# A helical minibinder against a Staphylococcus aureus GA module-containing protein

The target was a GA module-containing protein from Staphylococcus aureus, possibly a single domain of it.

Target sequence: QVTSTKNALDGTHNLTQAKQTATNAIDGDTNLNKAQKDALKAQVTSAQRVANVTSIQQAANELNTAMGQLQ

Starting design: SKREEAVKRLLRFIDLVLDEALEAIDDDGDVALKQLSGLAAILKGTKKLLTDPELRKRVRKRLREALKKAGDNPDLVEALEEIAKIIDEAAND

A model of the two together, with the target as the first chain:
């Protein structure tokens, strides 16, 4: 009986956890400026599905790598 | 070259964001608008890479496709036109 309630909470926890992971990754991207980080974090905050958060995190990684290759 | 690699990665970034924004247009227009406004803000910091003519050509193609999907939504059209303006300004350098 407790297991069913925990599974529902685990679903909500997964989205929250994905957002925290993406936000931490964006904050740690050393090649992005503040405006870039702010825009990416706003997109993470607005995302309603784990898949969208993961896509934003992938996009941020690509941008950070590209900006590093400029240097 | 590292510049060529960075150009390809920036294009992948733009493609990923536009794919997400276009998907969102039908489901949540405010999310789509935030993603497009965010893309414009991000691209202002990438002007050195936007001088690449093949990158601009491919982005312009994606913007034309996005404008068709935005239809007559004035906020989405305005956001897409701002991105186009940033691309065009890079071509004039």
């Amino acid at each position: 009986q407790v297991t069913s309630t925990k599974n529902a909470l685990d679903g909500t926890h997964n989205l929250t956890q994905a957002k925290q992971t993406a936000t931490n990754a964006i904050d740690g991207d050393t090649n992005l400026n503040k405006a870039q980080k702010d825009a990416l974090k706003a997109q993470v905050t607005s995302a309603q599905r784990v898949a969208n958060v993961t896509s934003i995190q992938q996009a941020a990684n690509e941008l950070n790598t590209a900006m590093g290759q400029l240097q | 070259s590292k510049r060529e690699e960075a150009v390809k990665r920036l294009l992948r970034f733009i493609d990923l964001v536009l794919d997400e924004a276009l998907e969102a247009i039908d489901d949540d227009g405010d999310v789509a608008l935030k993603q497009l406004s965010g893309l414009a803000a991000i691209l202002k910091g990438t002007k050195k890479l936007l001088t690449d003519p093949e990158l601009r050509k491919r982005v312009r193609k994606r913007l034309r496709e996005a404008l068709k999907k935005a239809g007559d939504n004035p906020d989405l059209v305005e956001a897409l036109e701002e991105i186009a303006k940033i691309i065009d300004e890079a071509a004039n350098d």

No binder described here was made or assayed; structures and binding effects alike were computed.

The starting design, a 93-residue minibinder, laid its first two helices against a largely helical face of the target. On the first helix, F13 and L16 met the target around A59, R9 and R12 formed salt bridges with target E62, and E20 hydrogen-bonded to target S55. On the second, Q35 rested on target Q43, I42 on target Q36, A39, L40 and L63, and L49 on target L70. In the loop between them, D27 paired with target R49. Each trial altered the working design, meaning the best obtained up to that point.

Trial 1. F13->Q replaced the first-helix ring that lay on target A59 and L63. Once it was made, the predicted interaction was severely undermined. The variant could not be placed reliably on the target, and F13 was retained. A flexible, polar amide was probably a poor substitute for a broad aromatic face on this nonpolar patch.

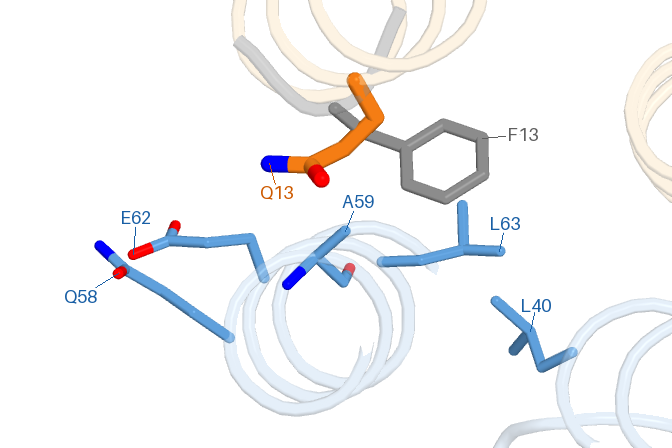
F13->Q near target L40, A59 and L63, with the old side chain gray, the new one orange and target residues blue. Each close-up shows one of several predicted models, with close polar atoms joined by dashes; the text goes by what most predictions agree on, which may be fewer bonds.

Trial 2. G38->E added a side chain to the second helix, where glycine had only grazed target A39 and Q43. Grafting it onto the working design loosened the predicted grip, and it was dropped. The glutamate pressed against target A39, A42 and Q43, while binder E20 lost its hydrogen bond to target S55. The helices may have been too close here to admit a side chain without shifting the binder.

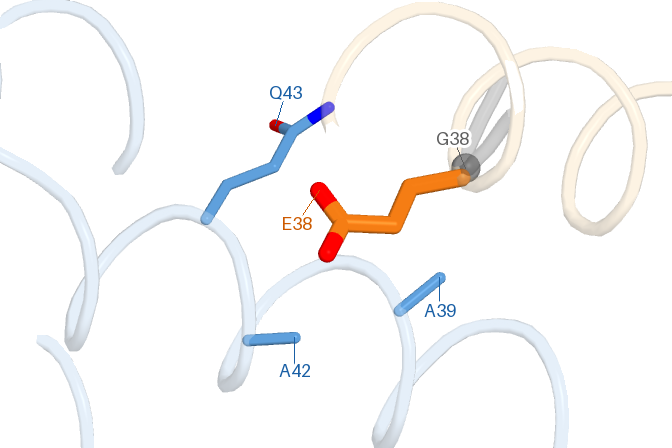
G38->E with target A39, A42 and Q43.

Trial 3. R9->E reversed the charge of a first-helix residue that paired with target E62 and lay along T65 and A66. The variant was predicted to bind far worse and was discarded. The glutamate still touched target A66 but brought a negative charge close to E62, and binder A6 lost its backbone hydrogen bond to target Q69. Turning an attraction into a repulsion was the likely cause.

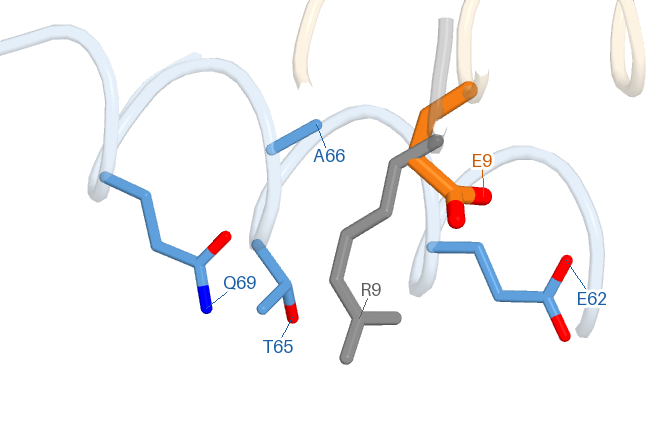
R9->E with target E62, T65, A66 and Q69.

Trial 4. E23->R reversed a charge late in the first helix, where the glutamate only brushed target R49. The predicted effect was that binding became neither stronger nor weaker, so E23 stayed. The arginine made only glancing contact with target N52. Charge seemed to matter little at a position so loosely engaged.

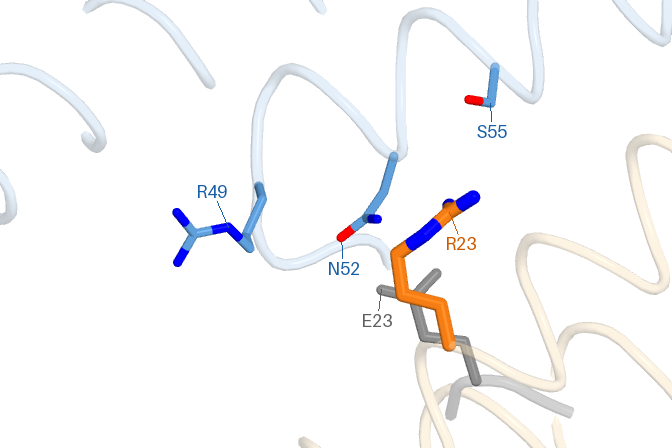
E23->R with target R49, N52 and S55.

Trial 5. E20->K exchanged the glutamate that rested on target S55 and hydrogen-bonded to it. With this replacement, predicted affinity decreased, and E20 was kept. The lysine scarcely reached the serine, and binder L16 lost contact with target Q58. Lysine cannot accept a hydrogen bond as a carboxylate can, and its long, positive side chain may have suited this polar spot poorly.

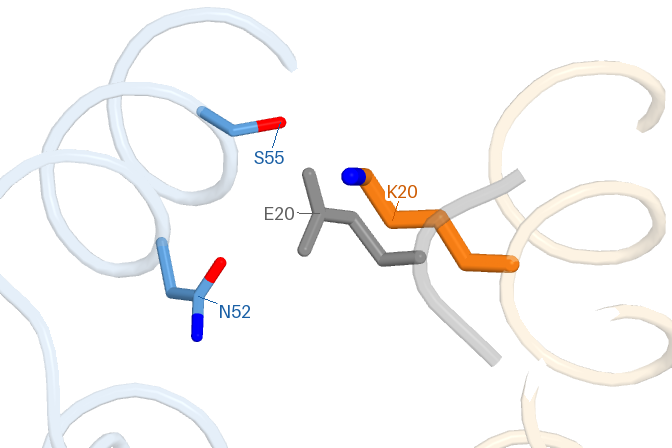
E20->K with target N52 and S55.

Trial 6. G38->M placed a flexible, nonpolar side chain where the glycine faced target A39 and Q43. Afterwards, the modelled binder held on more loosely than the working design, which stood unchanged. The methionine did settle against target A39, L40 and Q43. Since a charged and a nonpolar residue had both added contacts here and both fared worse, the difficulty was probably bulk.

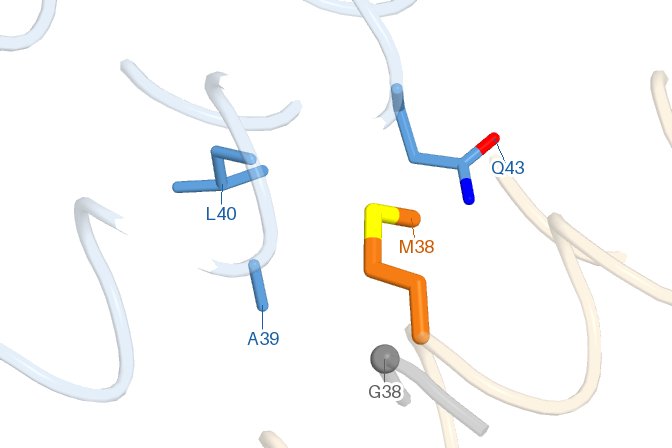
G38->M with target A39, L40 and Q43.

Trial 7. F13->Y added a hydroxyl to the ring lying on target A59 and L63. Once it was made, the predicted interaction was strengthened, and the variant became the working design. The tyrosine kept both contacts, reached target L40 and hydrogen-bonded to target Q43; nearby, binder L16 moved from target Q58 and A59 to S55. Tyrosine apparently preserved the aromatic surface that glutamine had lacked while supplying a polar partner at the edge of the patch.

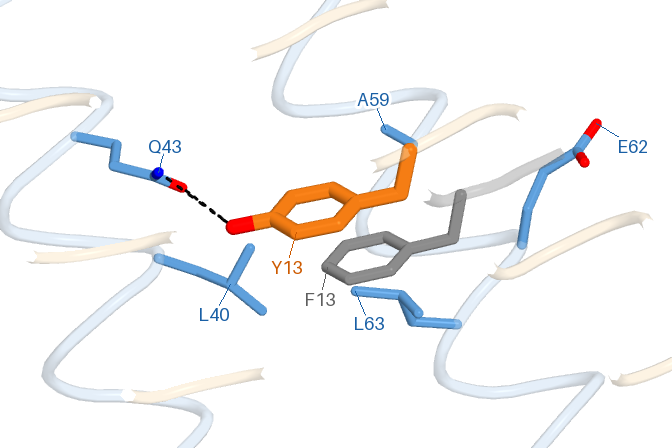
F13->Y with target L40, Q43, A59 and L63.

Trial 8. I42->V shortened a second-helix side chain that now sat against target Q36, A39 and L40. Grafting it onto the working design improved the predicted grip, and it was carried forward. The valine touched target L40 and made a backbone hydrogen bond to target Q36, while binder G45 gave up its own bond to that residue. The contacts did not clearly explain the gain, though a smaller branched side chain may have let the helix seat more comfortably.

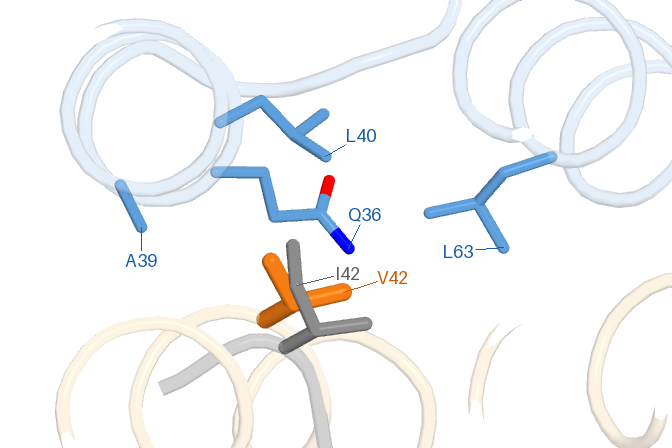
I42->V with target Q36, A39, L40 and L63.

Trial 9. L10->A/E20->D/V31->M changed a leucine that grazed target L63, a glutamate now resting on target N52, and a second-helix valine lying on target Q48. The variant was expected to bind far worse and was set aside. All three new side chains made only faint contacts: the alanine with target A66, the aspartate with N52 and S55, and the methionine with S46, A47, Q48 and N52. Looser packing was a plausible cause, but no single replacement could be blamed.

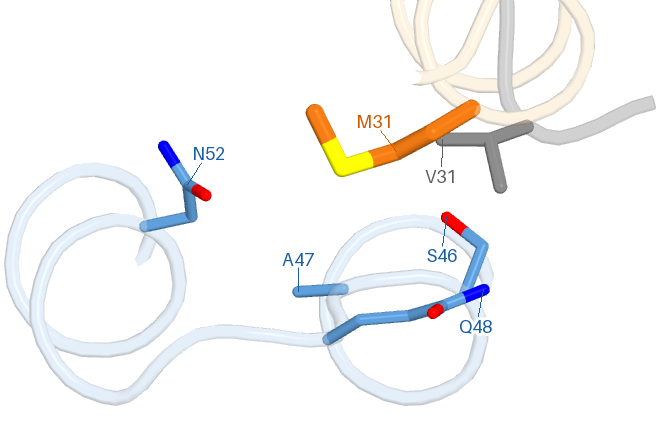
V31->M with target S46, A47, Q48 and N52.

Trial 10. V17->Y put a large ring on the first helix, where valine had just reached target Q43. The predicted effect was much weaker binding, and the replacement was rejected. No dependable bound arrangement emerged. The ring may have been too big for the space near target Q43, which binder Y13 also approached.

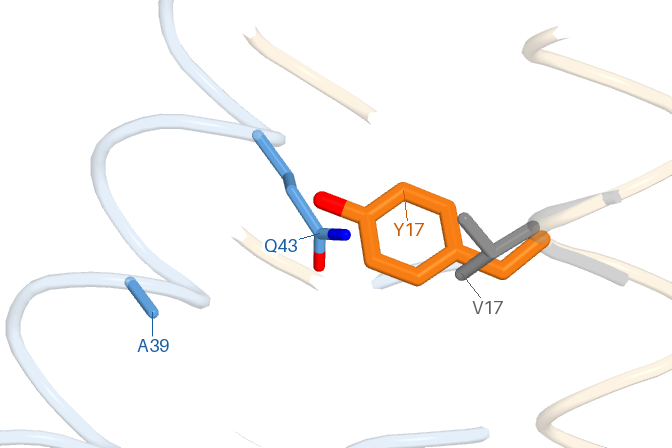
V17->Y, laid onto the working design's pose, with target A39 and Q43.

Trial 11. V17->I enlarged the same valine, on the fringe of target Q43, by one carbon. Predicted affinity stayed about where it was, and V17 remained. The isoleucine made fuller contact with target Q43, while binder V31 lost contact with target Q48. The position seemed to have room for a small addition, though not for a ring.

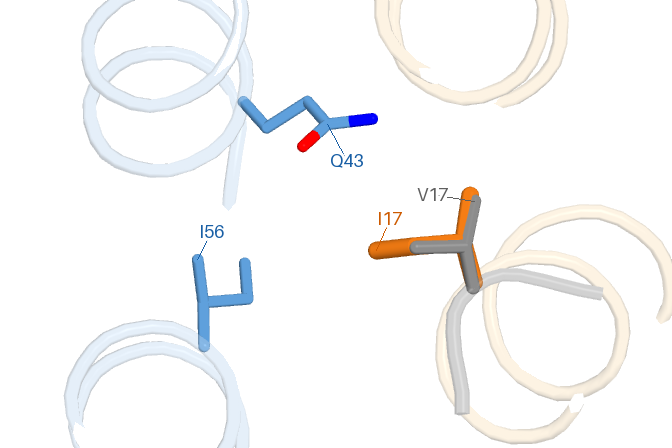
V17->I with target Q43 and I56.

Trial 12. R12->E/D28->E/K34->T altered an arginine paired with target E62, a loop aspartate hydrogen-bonded to target Q48, and a second-helix lysine lying on target S46. After these replacements, the binder was predicted to hold on more tightly, and all three entered the working design. Binder T34 fitted against target A42 and S46, but E28 only skimmed target Q48 and E12 put a like charge near target E62. Elsewhere, binder R9, V42 and T46 gained contacts with target L63, Q36 and M67, respectively, while hydrogen bonds to target Q69 were lost. Better packing may have outweighed the polar losses, though no one replacement could be credited. The salt bridge from position 12 was evidently dispensable in this combination.

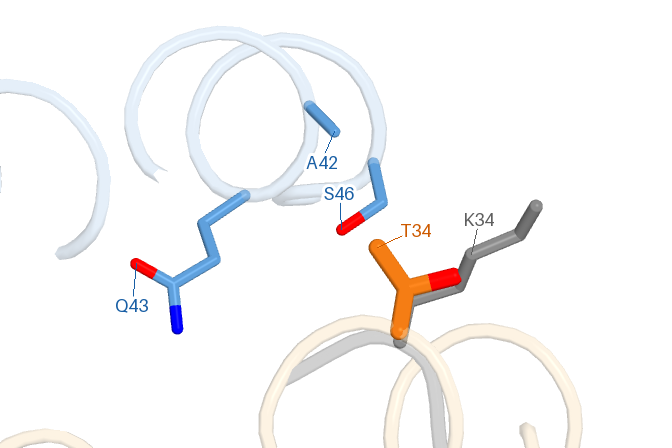
K34->T with target A42, Q43 and S46.

Trial 13. E5->I made a residue early in the first helix nonpolar, where it had lightly touched target A66. Once this was done, the predicted interaction was much as in the working design, and E5 was retained. The isoleucine touched target A66 just as lightly, probably lying too far out to bury much surface.

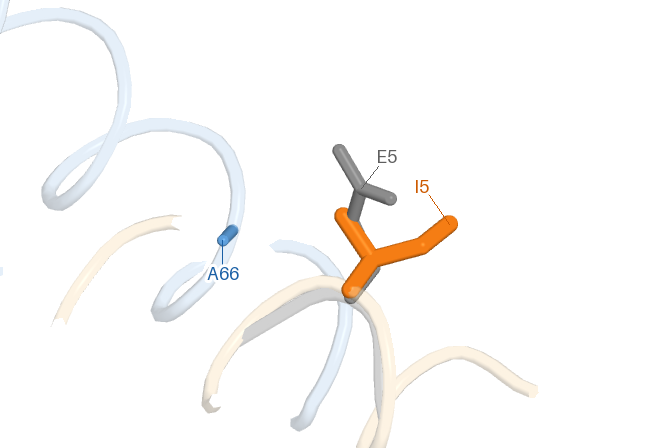
E5->I with target A66.

Trial 14. K2->L replaced the lysine at the tip of the first helix, which leaned on target Q69. Grafting it onto the working design left the predicted grip essentially unchanged, and it was not adopted. The leucine leaned on the same residue, suggesting that this contact did not depend on charge.

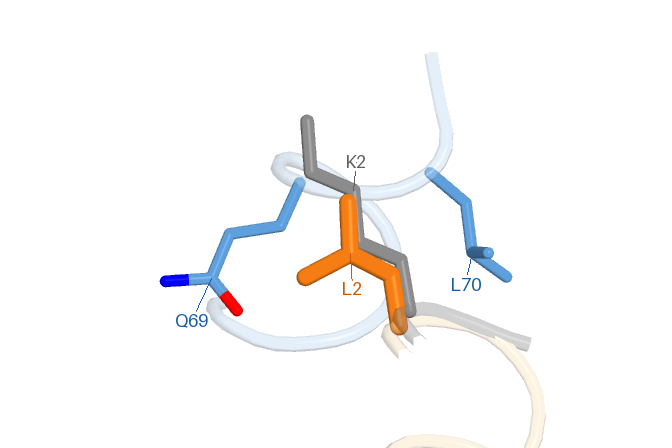
K2->L with target Q69 and L70.

Trial 15. R3->Q removed the charge from a first-helix residue that grazed target L70. The variant was predicted to bind about equally, so R3 stayed. The glutamine was no more engaged with target L70, and neither side chain appeared to contribute much.

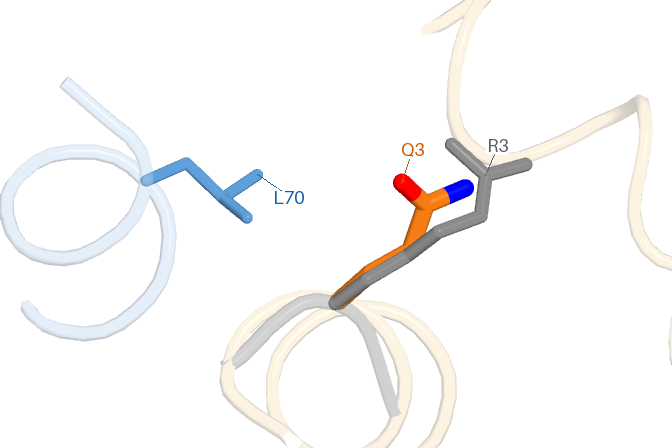
R3->Q with target L70.

Trial 16. L10->A/L16->I/G38->F changed a leucine now resting on target L63, another on target S55 and I56, and the glycine facing target A39 and Q43. The computed effect was far weaker binding, and none was kept. The variant found no convincing position on the target. Phenylalanine at 38 was suspect given the earlier results there, and L10->A had also appeared in trial 9, but their effects could not be separated from each other or from that of L16->I.

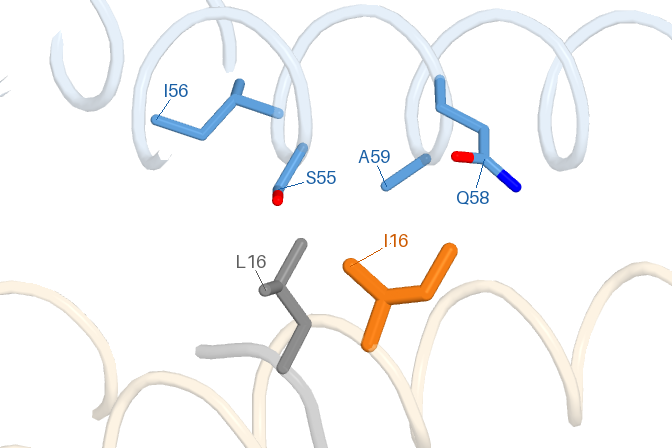
L16->I with target S55, I56, Q58 and A59.

Trial 17. Q35->Y replaced a second-helix glutamine that lay on target Q43 and hydrogen-bonded to both Q43 and S46. Expected affinity hardly moved, and Q35 was kept. The tyrosine retained the backbone hydrogen bond and the packing at target Q43 and reached I56, while binder E23 gained a salt bridge with target R49. These gains may have offset the lost side-chain hydrogen bonds.

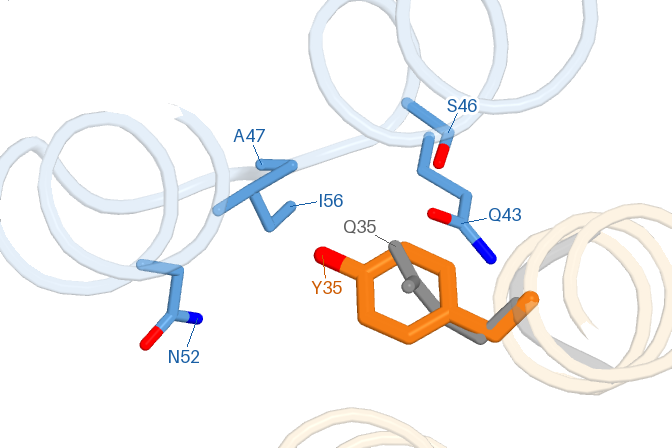
Q35->Y with target Q43, S46 and I56.

Trial 18. E20->N/E28->S/Q35->L altered the glutamate on target N52, the loop residue skimming target Q48, and the glutamine bonded to target Q43 and S46. Afterwards, the modelled binder held on about as tightly as the working design, which was left as it was. Binder N20 brushed target N52 and I56, and S28 remained marginal. Like the tyrosine, L35 kept the backbone hydrogen bond and packing at target Q43, suggesting that these mattered more than the glutamine's amide.

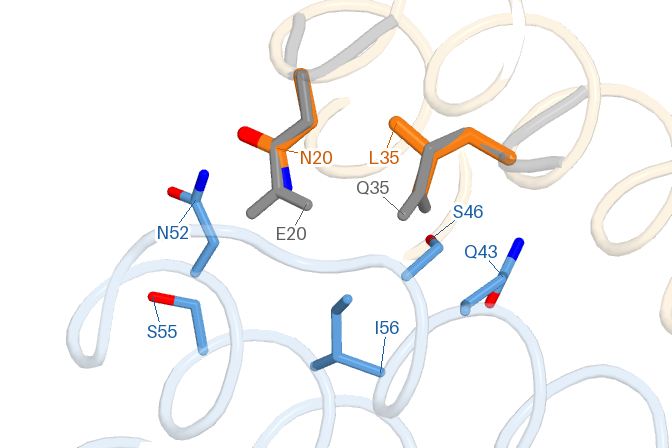
Q35->L and E20->N with target Q43, S46, N52, S55 and I56.

Trial 19. L16->S put a small polar residue in place of the first-helix leucine on target S55 and I56. Once it was made, the predicted interaction was roughly preserved, and L16 stayed. The serine barely reached target S55; binder E28 gained a salt bridge with target R49, and binder Q35 lost its hydrogen bond to target S46. Either the leucine contributed little or the new salt bridge compensated for it.

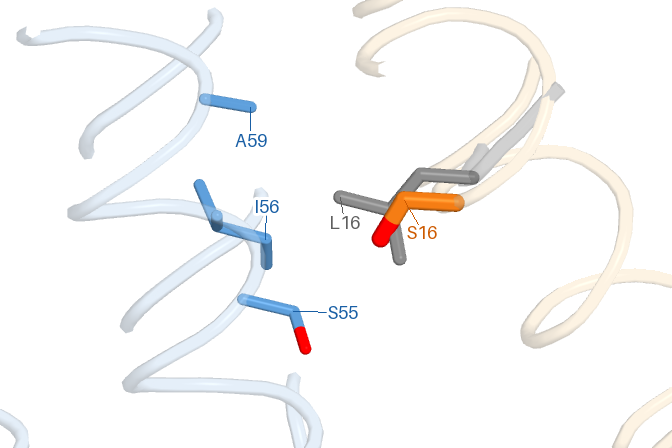
L16->S with target S55, I56 and A59.

The best design overall came from trial 12 and carried F13->Y/I42->V/R12->E/D28->E/K34->T. It was predicted to bind far better than the starting design, with a confidently modelled interface.

Final design: SKREEAVKRLLEYIDLVLDEALEAIDDEGDVALTQLSGLAAVLKGTKKLLTDPELRKRVRKRLREALKKAGDNPDLVEALEEIAKIIDEAAND

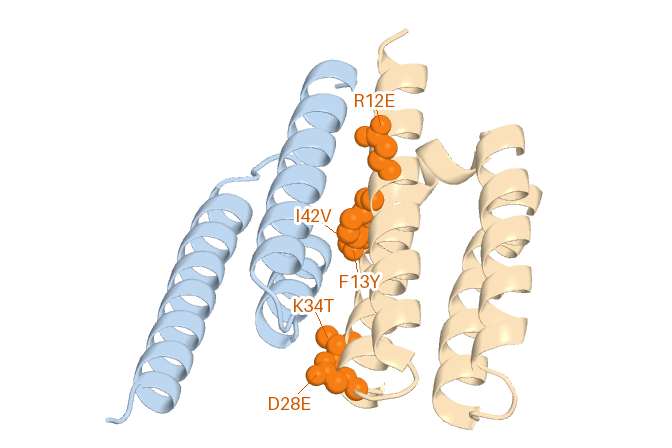
The final complex, with the target pale blue, the binder pale orange and the side chains that differ from the start as orange spheres.

Against this target, the predictions favored an aromatic residue at binder position 13, best of those tried a tyrosine covering target L40 and A59 and hydrogen-bonding to Q43, and an arginine at position 9 paired with target E62. Along the second helix they favored a compact face: glycine at 38, valine at 42 against target Q36 and L40, and, as part of a joint change, threonine at 34 against target A42 and S46. Binder A6, L10, T46 and L49 completed the packing on target L63, A66, M67 and L70.

Position 35 accepted varied side chains, all of which kept the contact with target Q43, and positions 2, 3, 5, 16 and 23 tolerated the replacements tried. The predictions counted against glutamine at 13, a negative charge at 9, lysine at 20, a large ring at 17 and added bulk at 38, and, less certainly, against trimming the leucine at 10.